Interviewer: A methionine on a helix of our target, the MO25-like protein from Mesangiospermae, sits where the nanobody's CDR1 and CDR2 loops meet.

The target sequence is: MLLDRSNSGVMMRYVSSKDNLRILMNLLRESSKNIQLEAFHVFKLFAANQSKPPEIVSILIANRSKLLRFFADFKTEKEDEQFEADKAQVVKEITVLQQTDRQ

The starting nanobody is: EVQLVESGGGVVQPGGSLRLSCAASGFPLDFYPTYWYRQAAGIERELIAAIGPLGTTNYVDSVKGRFTISRDNSENTMYLQMNSLRAEDTGLYYCARSRHFSSARRPRNIRVDSWGQGTLVTVSS

Co-folded model of the target and the binder:
Amino acid sequence: MLLDRSNSGVMMRYVSSKDNLRILMNLLRESSKNIQLEAFHVFKLFAANQSKPPEIVSILIANRSKLLRFFADFKTEKEDEQFEADKAQVVKEITVLQQTDRQ
Amino acid sequence: EVQLVESGGGVVQPGGSLRLSCAASGFPLDFYPTYWYRQAAGIERELIAAIGPLGTTNYVDSVKGRFTISRDNSENTMYLQMNSLRAEDTGLYYCARSRHFSSARRPRNIRVDSWGQGTLVTVSS
Repeated sequence: MLLDRSNSGVMMRYVSSKDNLRILMNLLRESSKNIQLEAFHVFKLFAANQSKPPEIVSILIANRSKLLRFFADFKTEKEDEQFEADKAQVVKEITVLQQTDRQ
Repeated sequence: EVQLVESGGGVVQPGGSLRLSCAASGFPLDFYPTYWYRQAAGIERELIAAIGPLGTTNYVDSVKGRFTISRDNSENTMYLQMNSLRAEDTGLYYCARSRHFSSARRPRNIRVDSWGQGTLVTVSS
């Protein structure tokens, strides 16, 4: 499996990088609404990754309360049920994320 | 700029096969849920197939078992392999993108944020 380059995904490499996660979290905090929405879309991919590296998990747990507070106030201009469903799933993933030993 | 360009449409006899391509630029395909829609004359566009960022696929019943959605991330291109084509498959075929991650699992009322121009498929004897 690891030896076949045809199975490599740009998205999977992207969501394994702690530097990329830090950039996204800064964009969520300090950017215009349009940039925040795009950053949120990419953040959903980090949250959905079933095989999160420990360093990604550690950063998400360390920032859990900040992220949950951000998402509580994060809304679209118009009512958007699909956005709210996606947000709810991200909040669920962050909330249930469990600490593991750092190695 | 986000762009989606379909190709591969043509005229084919019933029971034949076609492979459609959707070349994407301005974004990586595996970051977004993407879809194939079709539109027969006088009818609204209908969703026929979806592929999510993690590769999960979904199909409407009328094409299930005959059509296969796939993508090649190295070429940033999505495909629709259409086998056992029928006259009712005739129409204009579009690829589309959404930001709503959950829509690829249960595609209902998908909000598309980018469309291609379409490629025509004609199934006639």

What kind of evidence do we have?

Designer: Every structure and binding effect here is computed, and none is measured.

Interviewer: What is your best estimate for binder replacements H100→Y + I110→P: do they strengthen, weaken or preserve binding?

Designer: They strengthen it, by this estimate, and become the current lead. In CDR3, Y100 keeps histidine's packing against target Q82 and F83, but hydrogen-bonds to D80 instead of D86, which it now rests against. Binder position 110 only grazes target Q82 either way. Tyrosine's longer reach may help, though neither replacement is isolated.

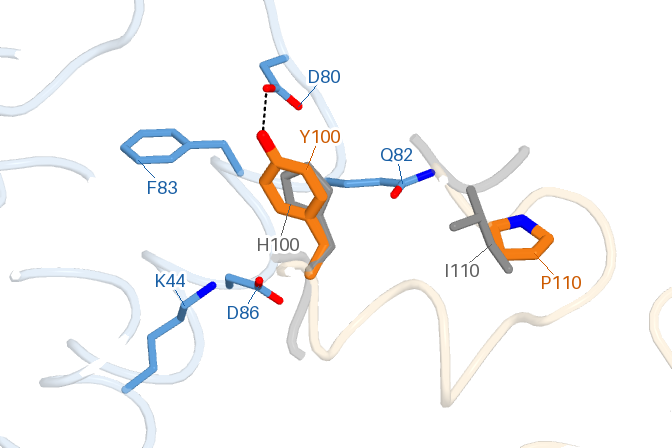
H100→Y + I110→P near target D80, Q82, F83 and D86, with old side chains gray, new ones orange and target residues blue. Only one of the repeated predictions is pictured each time, with dashes for its possible hydrogen bonds; a bond that most other predictions lack is treated as absent in the text.

Interviewer: Quick check on Y32→H + S102→K + S103→H: gain, loss or wash?

Designer: A large predicted loss, with no reliable pose. In the lead, Y32 lies against target H41, S102 hydrogen-bonds to target D86, and S103 brushes target Q82. Lysine may be too long to reproduce serine's close bond, but any of these replacements could contribute.

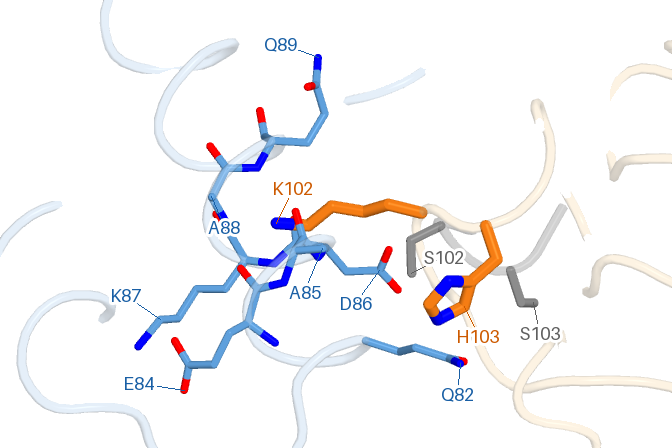
S102→K + S103→H laid onto the earlier pose, near target Q82, A85, D86 and Q89.

Interviewer: Does F31→Y + F101→Y + S103→G weaken or strengthen the association?

Designer: It weakens it greatly in the prediction, leaving no dependable pose. The lead's F31 nestles among target V10, M11, Y14 and L45, while its F101 meets target H41, K44 and L45. Hydroxyls may be costly to bury there, although the glycine's effect cannot be separated.

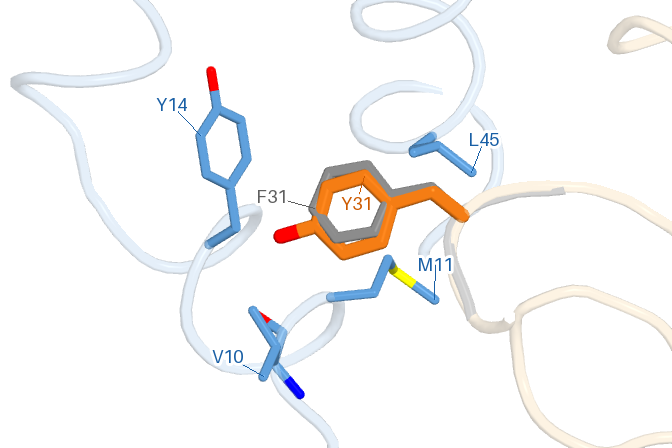
F31→Y laid onto the earlier pose, near target V10, M11, Y14 and L45.

Interviewer: Would swapping the current lead for Y100→F improve our hit?

Designer: No, a major predicted setback, without a trustworthy pose. Phenylalanine lacks only the hydroxyl that bonds to target D80. That bond probably helps seat this particular ring, though the starting histidine manages without it.

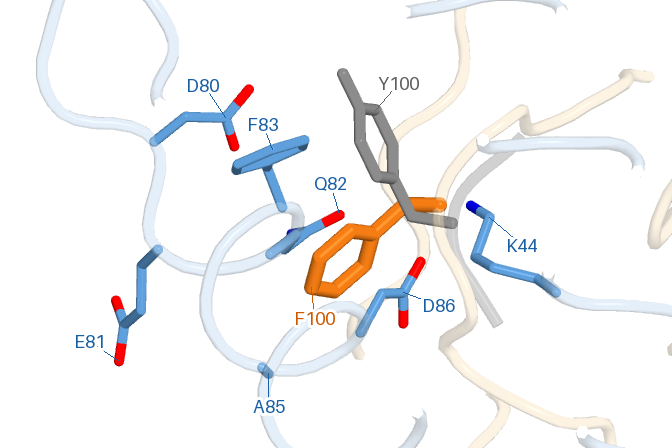
Y100→F laid onto the earlier pose, near target D80, Q82, F83 and D86.

Interviewer: Sort F31→W + Y100→F + R111→G into a bin: stronger binder, weaker binder or no change.

Designer: Much weaker, as modelled, and its placement is uncertain. It repeats the unfavorable Y100→F, enlarges the binder's ring at 31, and removes R111's salt bridge to target D80. That leaves tryptophan's own effect unknown.

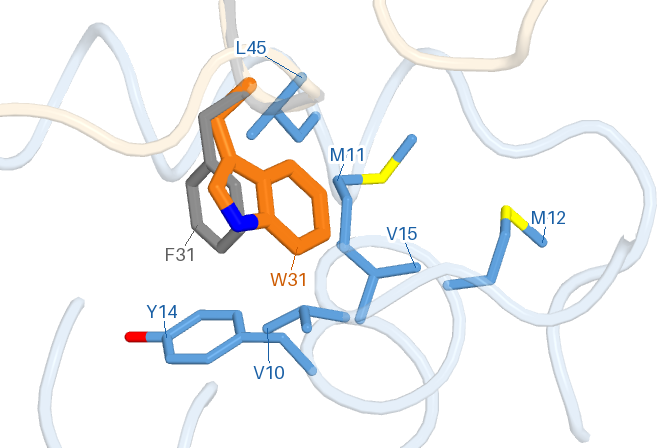
F31→W laid onto the earlier pose, near target V10, M11, Y14 and L45.

Interviewer: What do you estimate L54→F does to binding?

Designer: It strengthens it, by this estimate, and is carried forward. Leucine in CDR2 touches target M11 and A48; phenylalanine keeps those and reaches M12, L45 and N49. The broader ring seems to cover this largely nonpolar patch more fully.

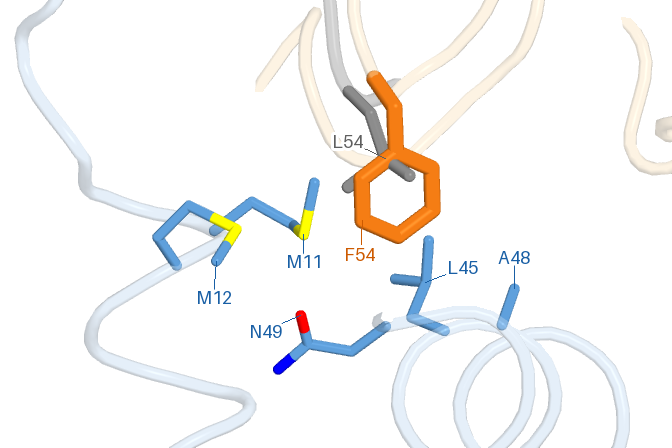
L54→F near target M11, M12, L45, A48 and N49.

Interviewer: Is D30→F + R99→S + R111→K a gain, loss or wash?

Designer: A heavy computed loss, with no convincing pose. In the lead, D30 hydrogen-bonds to the backbone of target M11, while binder R99 and R111 form salt bridges with target E38 and D80, respectively. Phenylalanine cannot make that hydrogen bond, serine has no charge, and lysine is shorter than arginine. Each could matter.

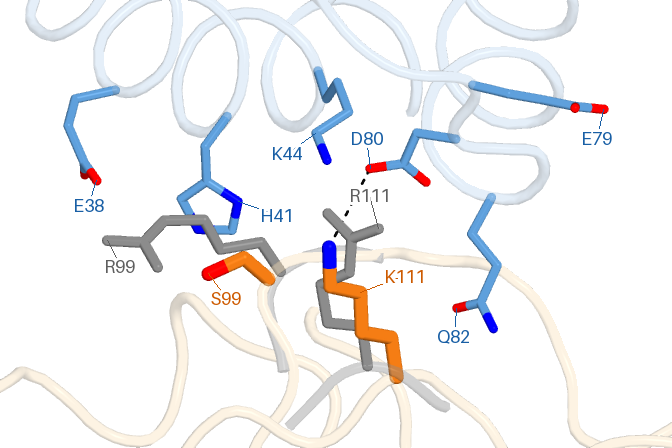
R99→S + R111→K near target E38, H41, K44, D80 and Q82.

Interviewer: Does N109→G weaken or strengthen the association?

Designer: It strengthens it in the model and joins the current lead. Yet N109's backbone hydrogen bond to target Q82 disappears, glycine makes no lasting contact, and binder Y100 stops packing against target D86. The contacts don't explain this gain.

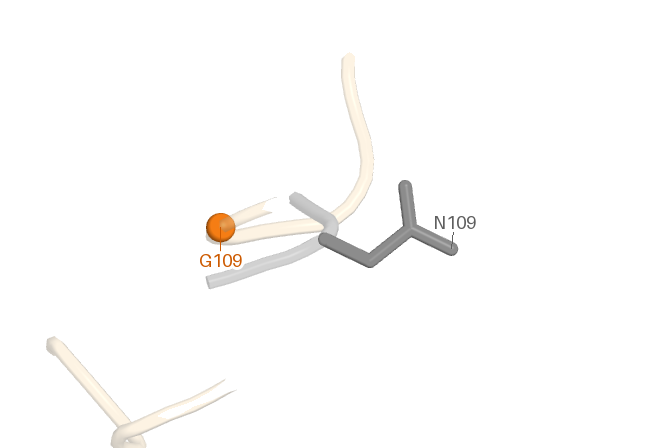
N109→G, with no target residue close enough to be drawn.

Interviewer: Would F54→S + F101→T + R106→T improve on the current lead?

Designer: No, a severe predicted setback. S54 loses the patch around target M11, T101 retains only its backbone bond to target D86, and T106 loses a glancing touch on target Q82. The pose shifts: binder P28 meets target N7, S8 and M11, while binder D30 releases M11 and F31 leaves target V10. Removing both aromatic rings is a plausible cause.

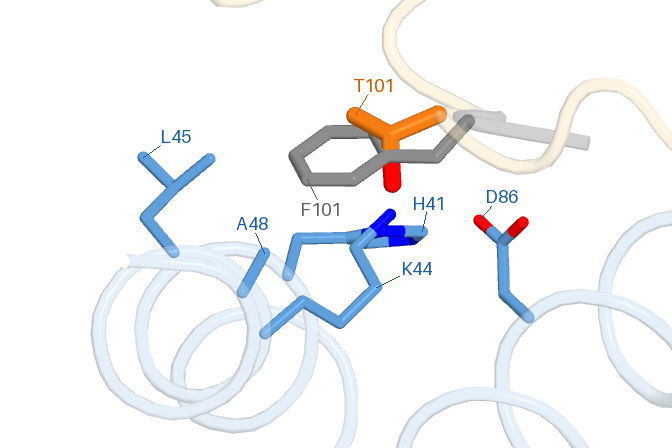
F101→T near target H41, K44, L45, A48 and D86.

Interviewer: Which bin takes Y100→R: stronger, weaker or unchanged?

Designer: Far weaker, by prediction, with no settled pose. Arginine might seem a natural partner for target D80, but tyrosine also packs against target D80, Q82 and F83. A flexible, charged chain may not reproduce that fit.

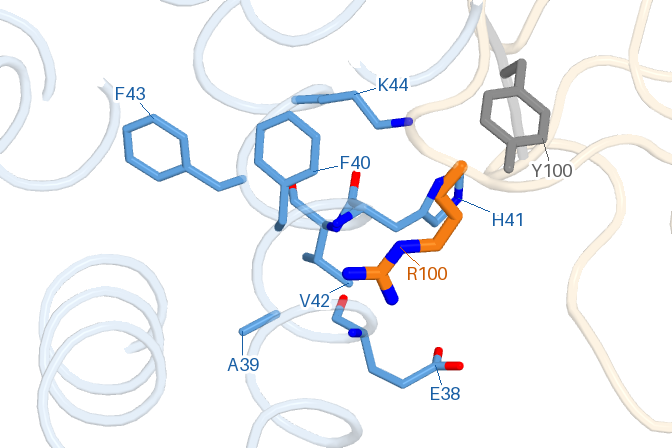
Y100→R laid onto the earlier pose, near target E38, H41 and K44.

Interviewer: Your best estimate for F54→L + R111→N: is binding strengthened, weakened or preserved?

Designer: Sharply weakened, by this estimate, and no reliable pose emerges. This step gives up the broader ring beside target M11 and the charge facing target D80. Earlier designs hold a pose with L54, so I suspect losing R111 contributes.

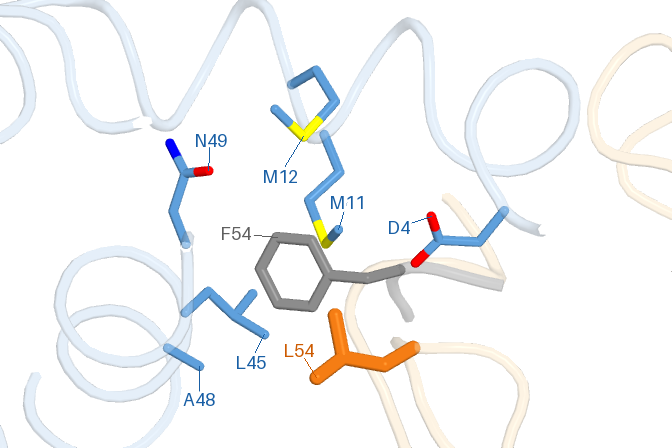
F54→L near target M11, M12, L45, A48 and N49.

Interviewer: Quick check on Y100→W: gain, loss or wash?

Designer: A large predicted loss, with the pose unresolved. Tryptophan removes the hydroxyl that bonds to target D80 and adds bulk near target Q82 and F83. The loop, with its present sequence, may not accommodate it.

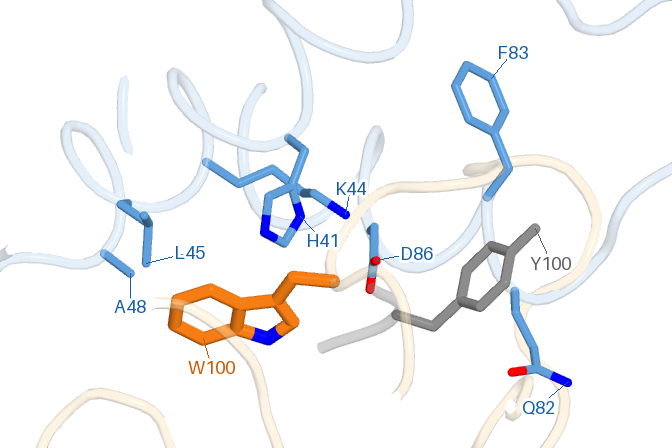
Y100→W laid onto the earlier pose, near target H41, Q82, F83 and D86.

Interviewer: Does Y100→W + P107→L weaken or strengthen the association?

Designer: It weakens it greatly, as computed. The pose shifts, and W100 merely skims target H41 and K44 instead of taking over tyrosine's contacts. Binder F31 loses its backbone bond to H41, and binder F101 its packing there. Neither proline nor leucine at 107 holds the target steadily.

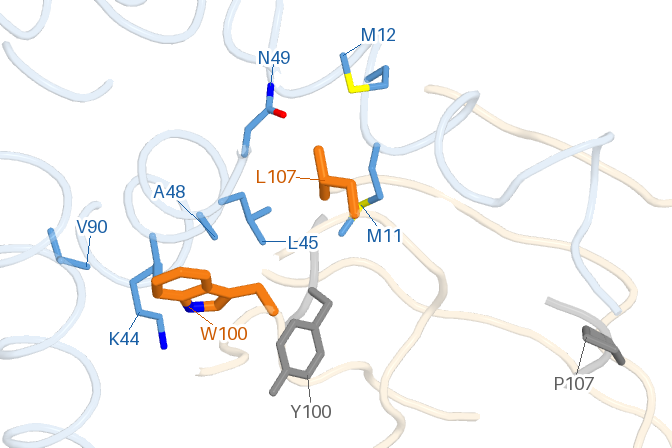
Y100→W + P107→L, with the old binder laid onto the new pose, near target M11, K44, L45 and A48.

Interviewer: Would trading the current lead for F31→I improve our hit?

Designer: No, a major modelled setback, with no credible pose. Isoleucine is still hydrophobic, so the patch formed by target V10, M11, Y14 and L45 appears to favor phenylalanine's flat shape as well as its nonpolar character.

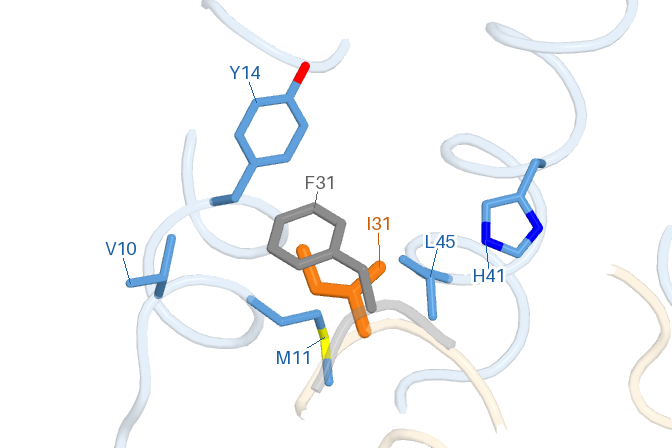
F31→I laid onto the earlier pose, near target V10, M11, Y14 and L45.

Interviewer: Sort Y100→Q + S102→Y: stronger, weaker or no change?

Designer: Much weaker in the prediction, which cannot place it reliably. Glutamine removes the ring against target Q82 and F83, while tyrosine may crowd the spot where serine touches target A85 and bonds to D86. Their effects are entangled.

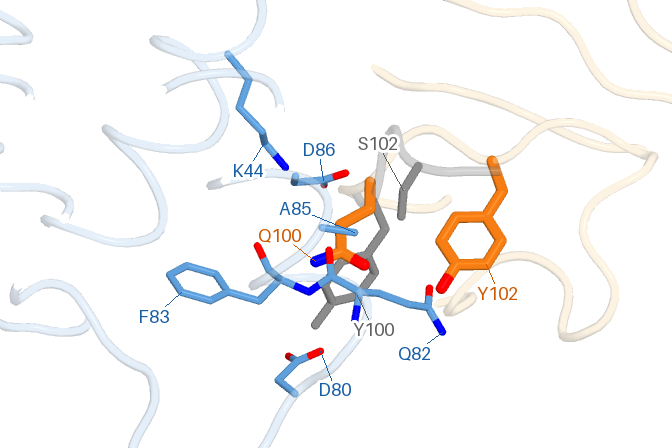
Y100→Q + S102→Y laid onto the earlier pose, near target D80, Q82, F83, A85 and D86.

Interviewer: What is your estimate for S102→G?

Designer: It greatly weakens predicted binding. The backbone bond to target D86 survives, but the side-chain bond and the packing against target A85 go. Farther away, binder D30 and F31 lose packing against target M11 and V10, respectively. Serine's small hydroxyl probably helps hold the wider interface in register.

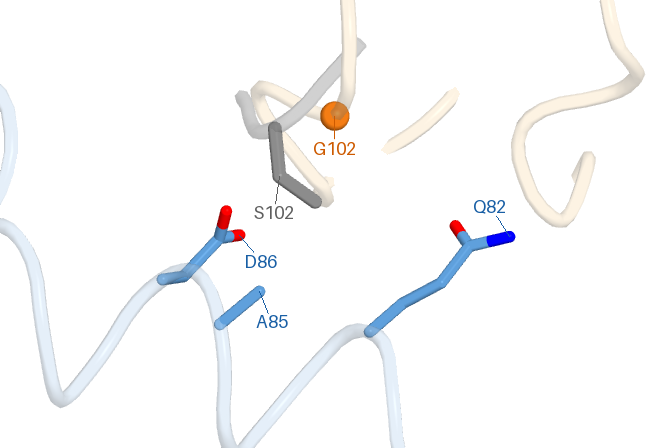
S102→G near target Q82, A85 and D86.

Interviewer: And Y100→W + P107→L + G109→N: gain, loss or wash?

Designer: A predicted gain, making it the current lead. W100 gives up the bond to target D80 but packs against target H41, Q82, F83 and D86. Binder L107 has no steady contact, N109 grazes target Q82, and binder F31, Y32 and F101 lose contacts with H41. Only N109 separates this from the much poorer Y100→W + P107→L, so it makes the difference here. Perhaps asparagine favors a loop shape that suits tryptophan, while glycine suits tyrosine.

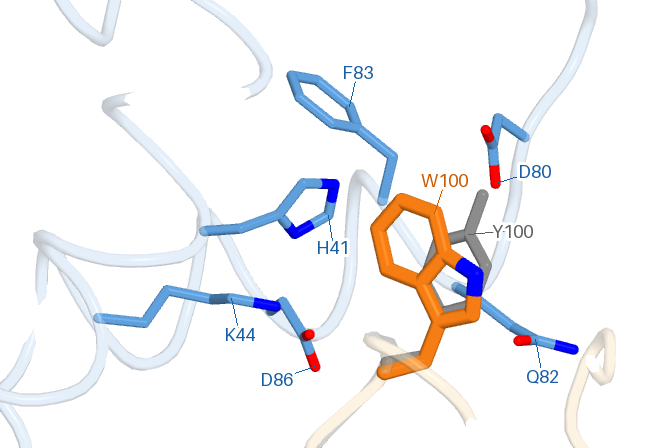
Y100→W near target H41, D80, Q82, F83 and D86.

Interviewer: Does D30→L + N109→T weaken or strengthen the association?

Designer: It weakens it severely in the model, leaving no dependable pose. Leucine cannot reproduce aspartate's hydrogen bond to the backbone of target M11. Binder N109 hardly meets the target, but branched threonine could reshape its loop. Either may be responsible.

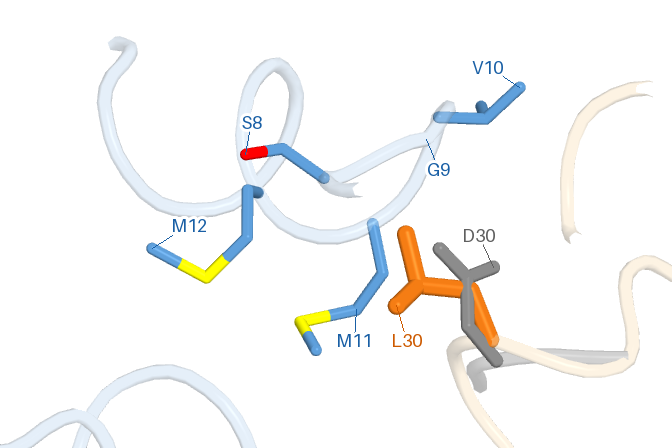
D30→L laid onto the earlier pose, near target V10, M11 and M12.

Interviewer: Would F54→I improve on the current lead?

Designer: No, a large predicted setback, with no firm pose. Isoleucine is smaller and branches near the backbone, so it probably cannot span target M11, M12, L45, A48 and N49 as the ring does.

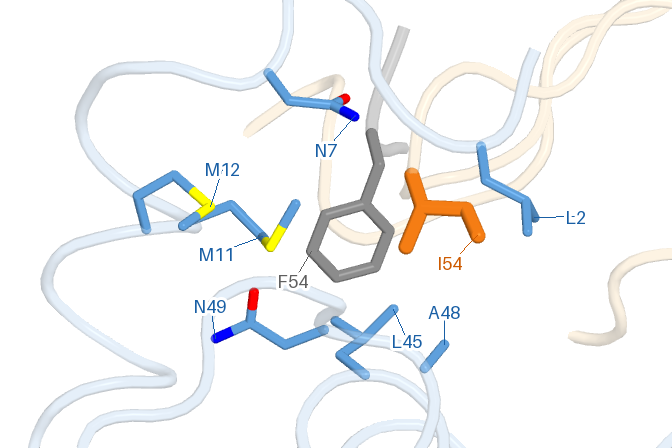
F54→I near target M11, M12, L45, A48 and N49.

Interviewer: Which design ranks best overall?

Designer: The one carrying L54→F + H100→W + P107→L + I110→P relative to the start. Its predicted binding is far better, and its interface is modelled with confidence.

Its sequence is: EVQLVESGGGVVQPGGSLRLSCAASGFPLDFYPTYWYRQAAGIERELIAAIGPFGTTNYVDSVKGRFTISRDNSENTMYLQMNSLRAEDTGLYYCARSRWFSSARRLRNPRVDSWGQGTLVTVSS

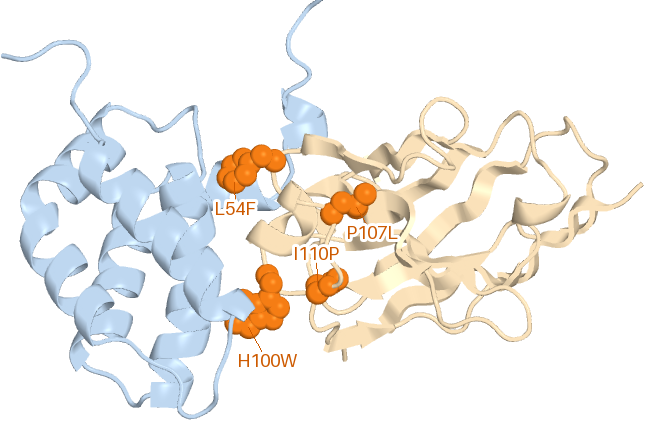
The whole final complex, with the target pale blue, the binder pale orange and side chains that differ from the start as orange spheres.

Interviewer: So what does this target want from a binder?

Designer: The predictions favor phenylalanines at binder positions 31 and 54, covering the nonpolar surface around target M11 and L45, and a small serine at 102 bonding to target D86. At binder position 100 they favor a ring against target Q82 and F83, matched to its loop: tyrosine does better with G109, tryptophan with N109.

They also support keeping binder F101 against target K44 and L45, binder D30 at the backbone of target M11, and binder R99 and R111 opposite target E38 and D80, though that evidence comes from combined replacements. They disfavor isoleucine in place of the rings at 31 and 54, phenylalanine or arginine at 100, and glycine at 102, where bulky side chains also look risky.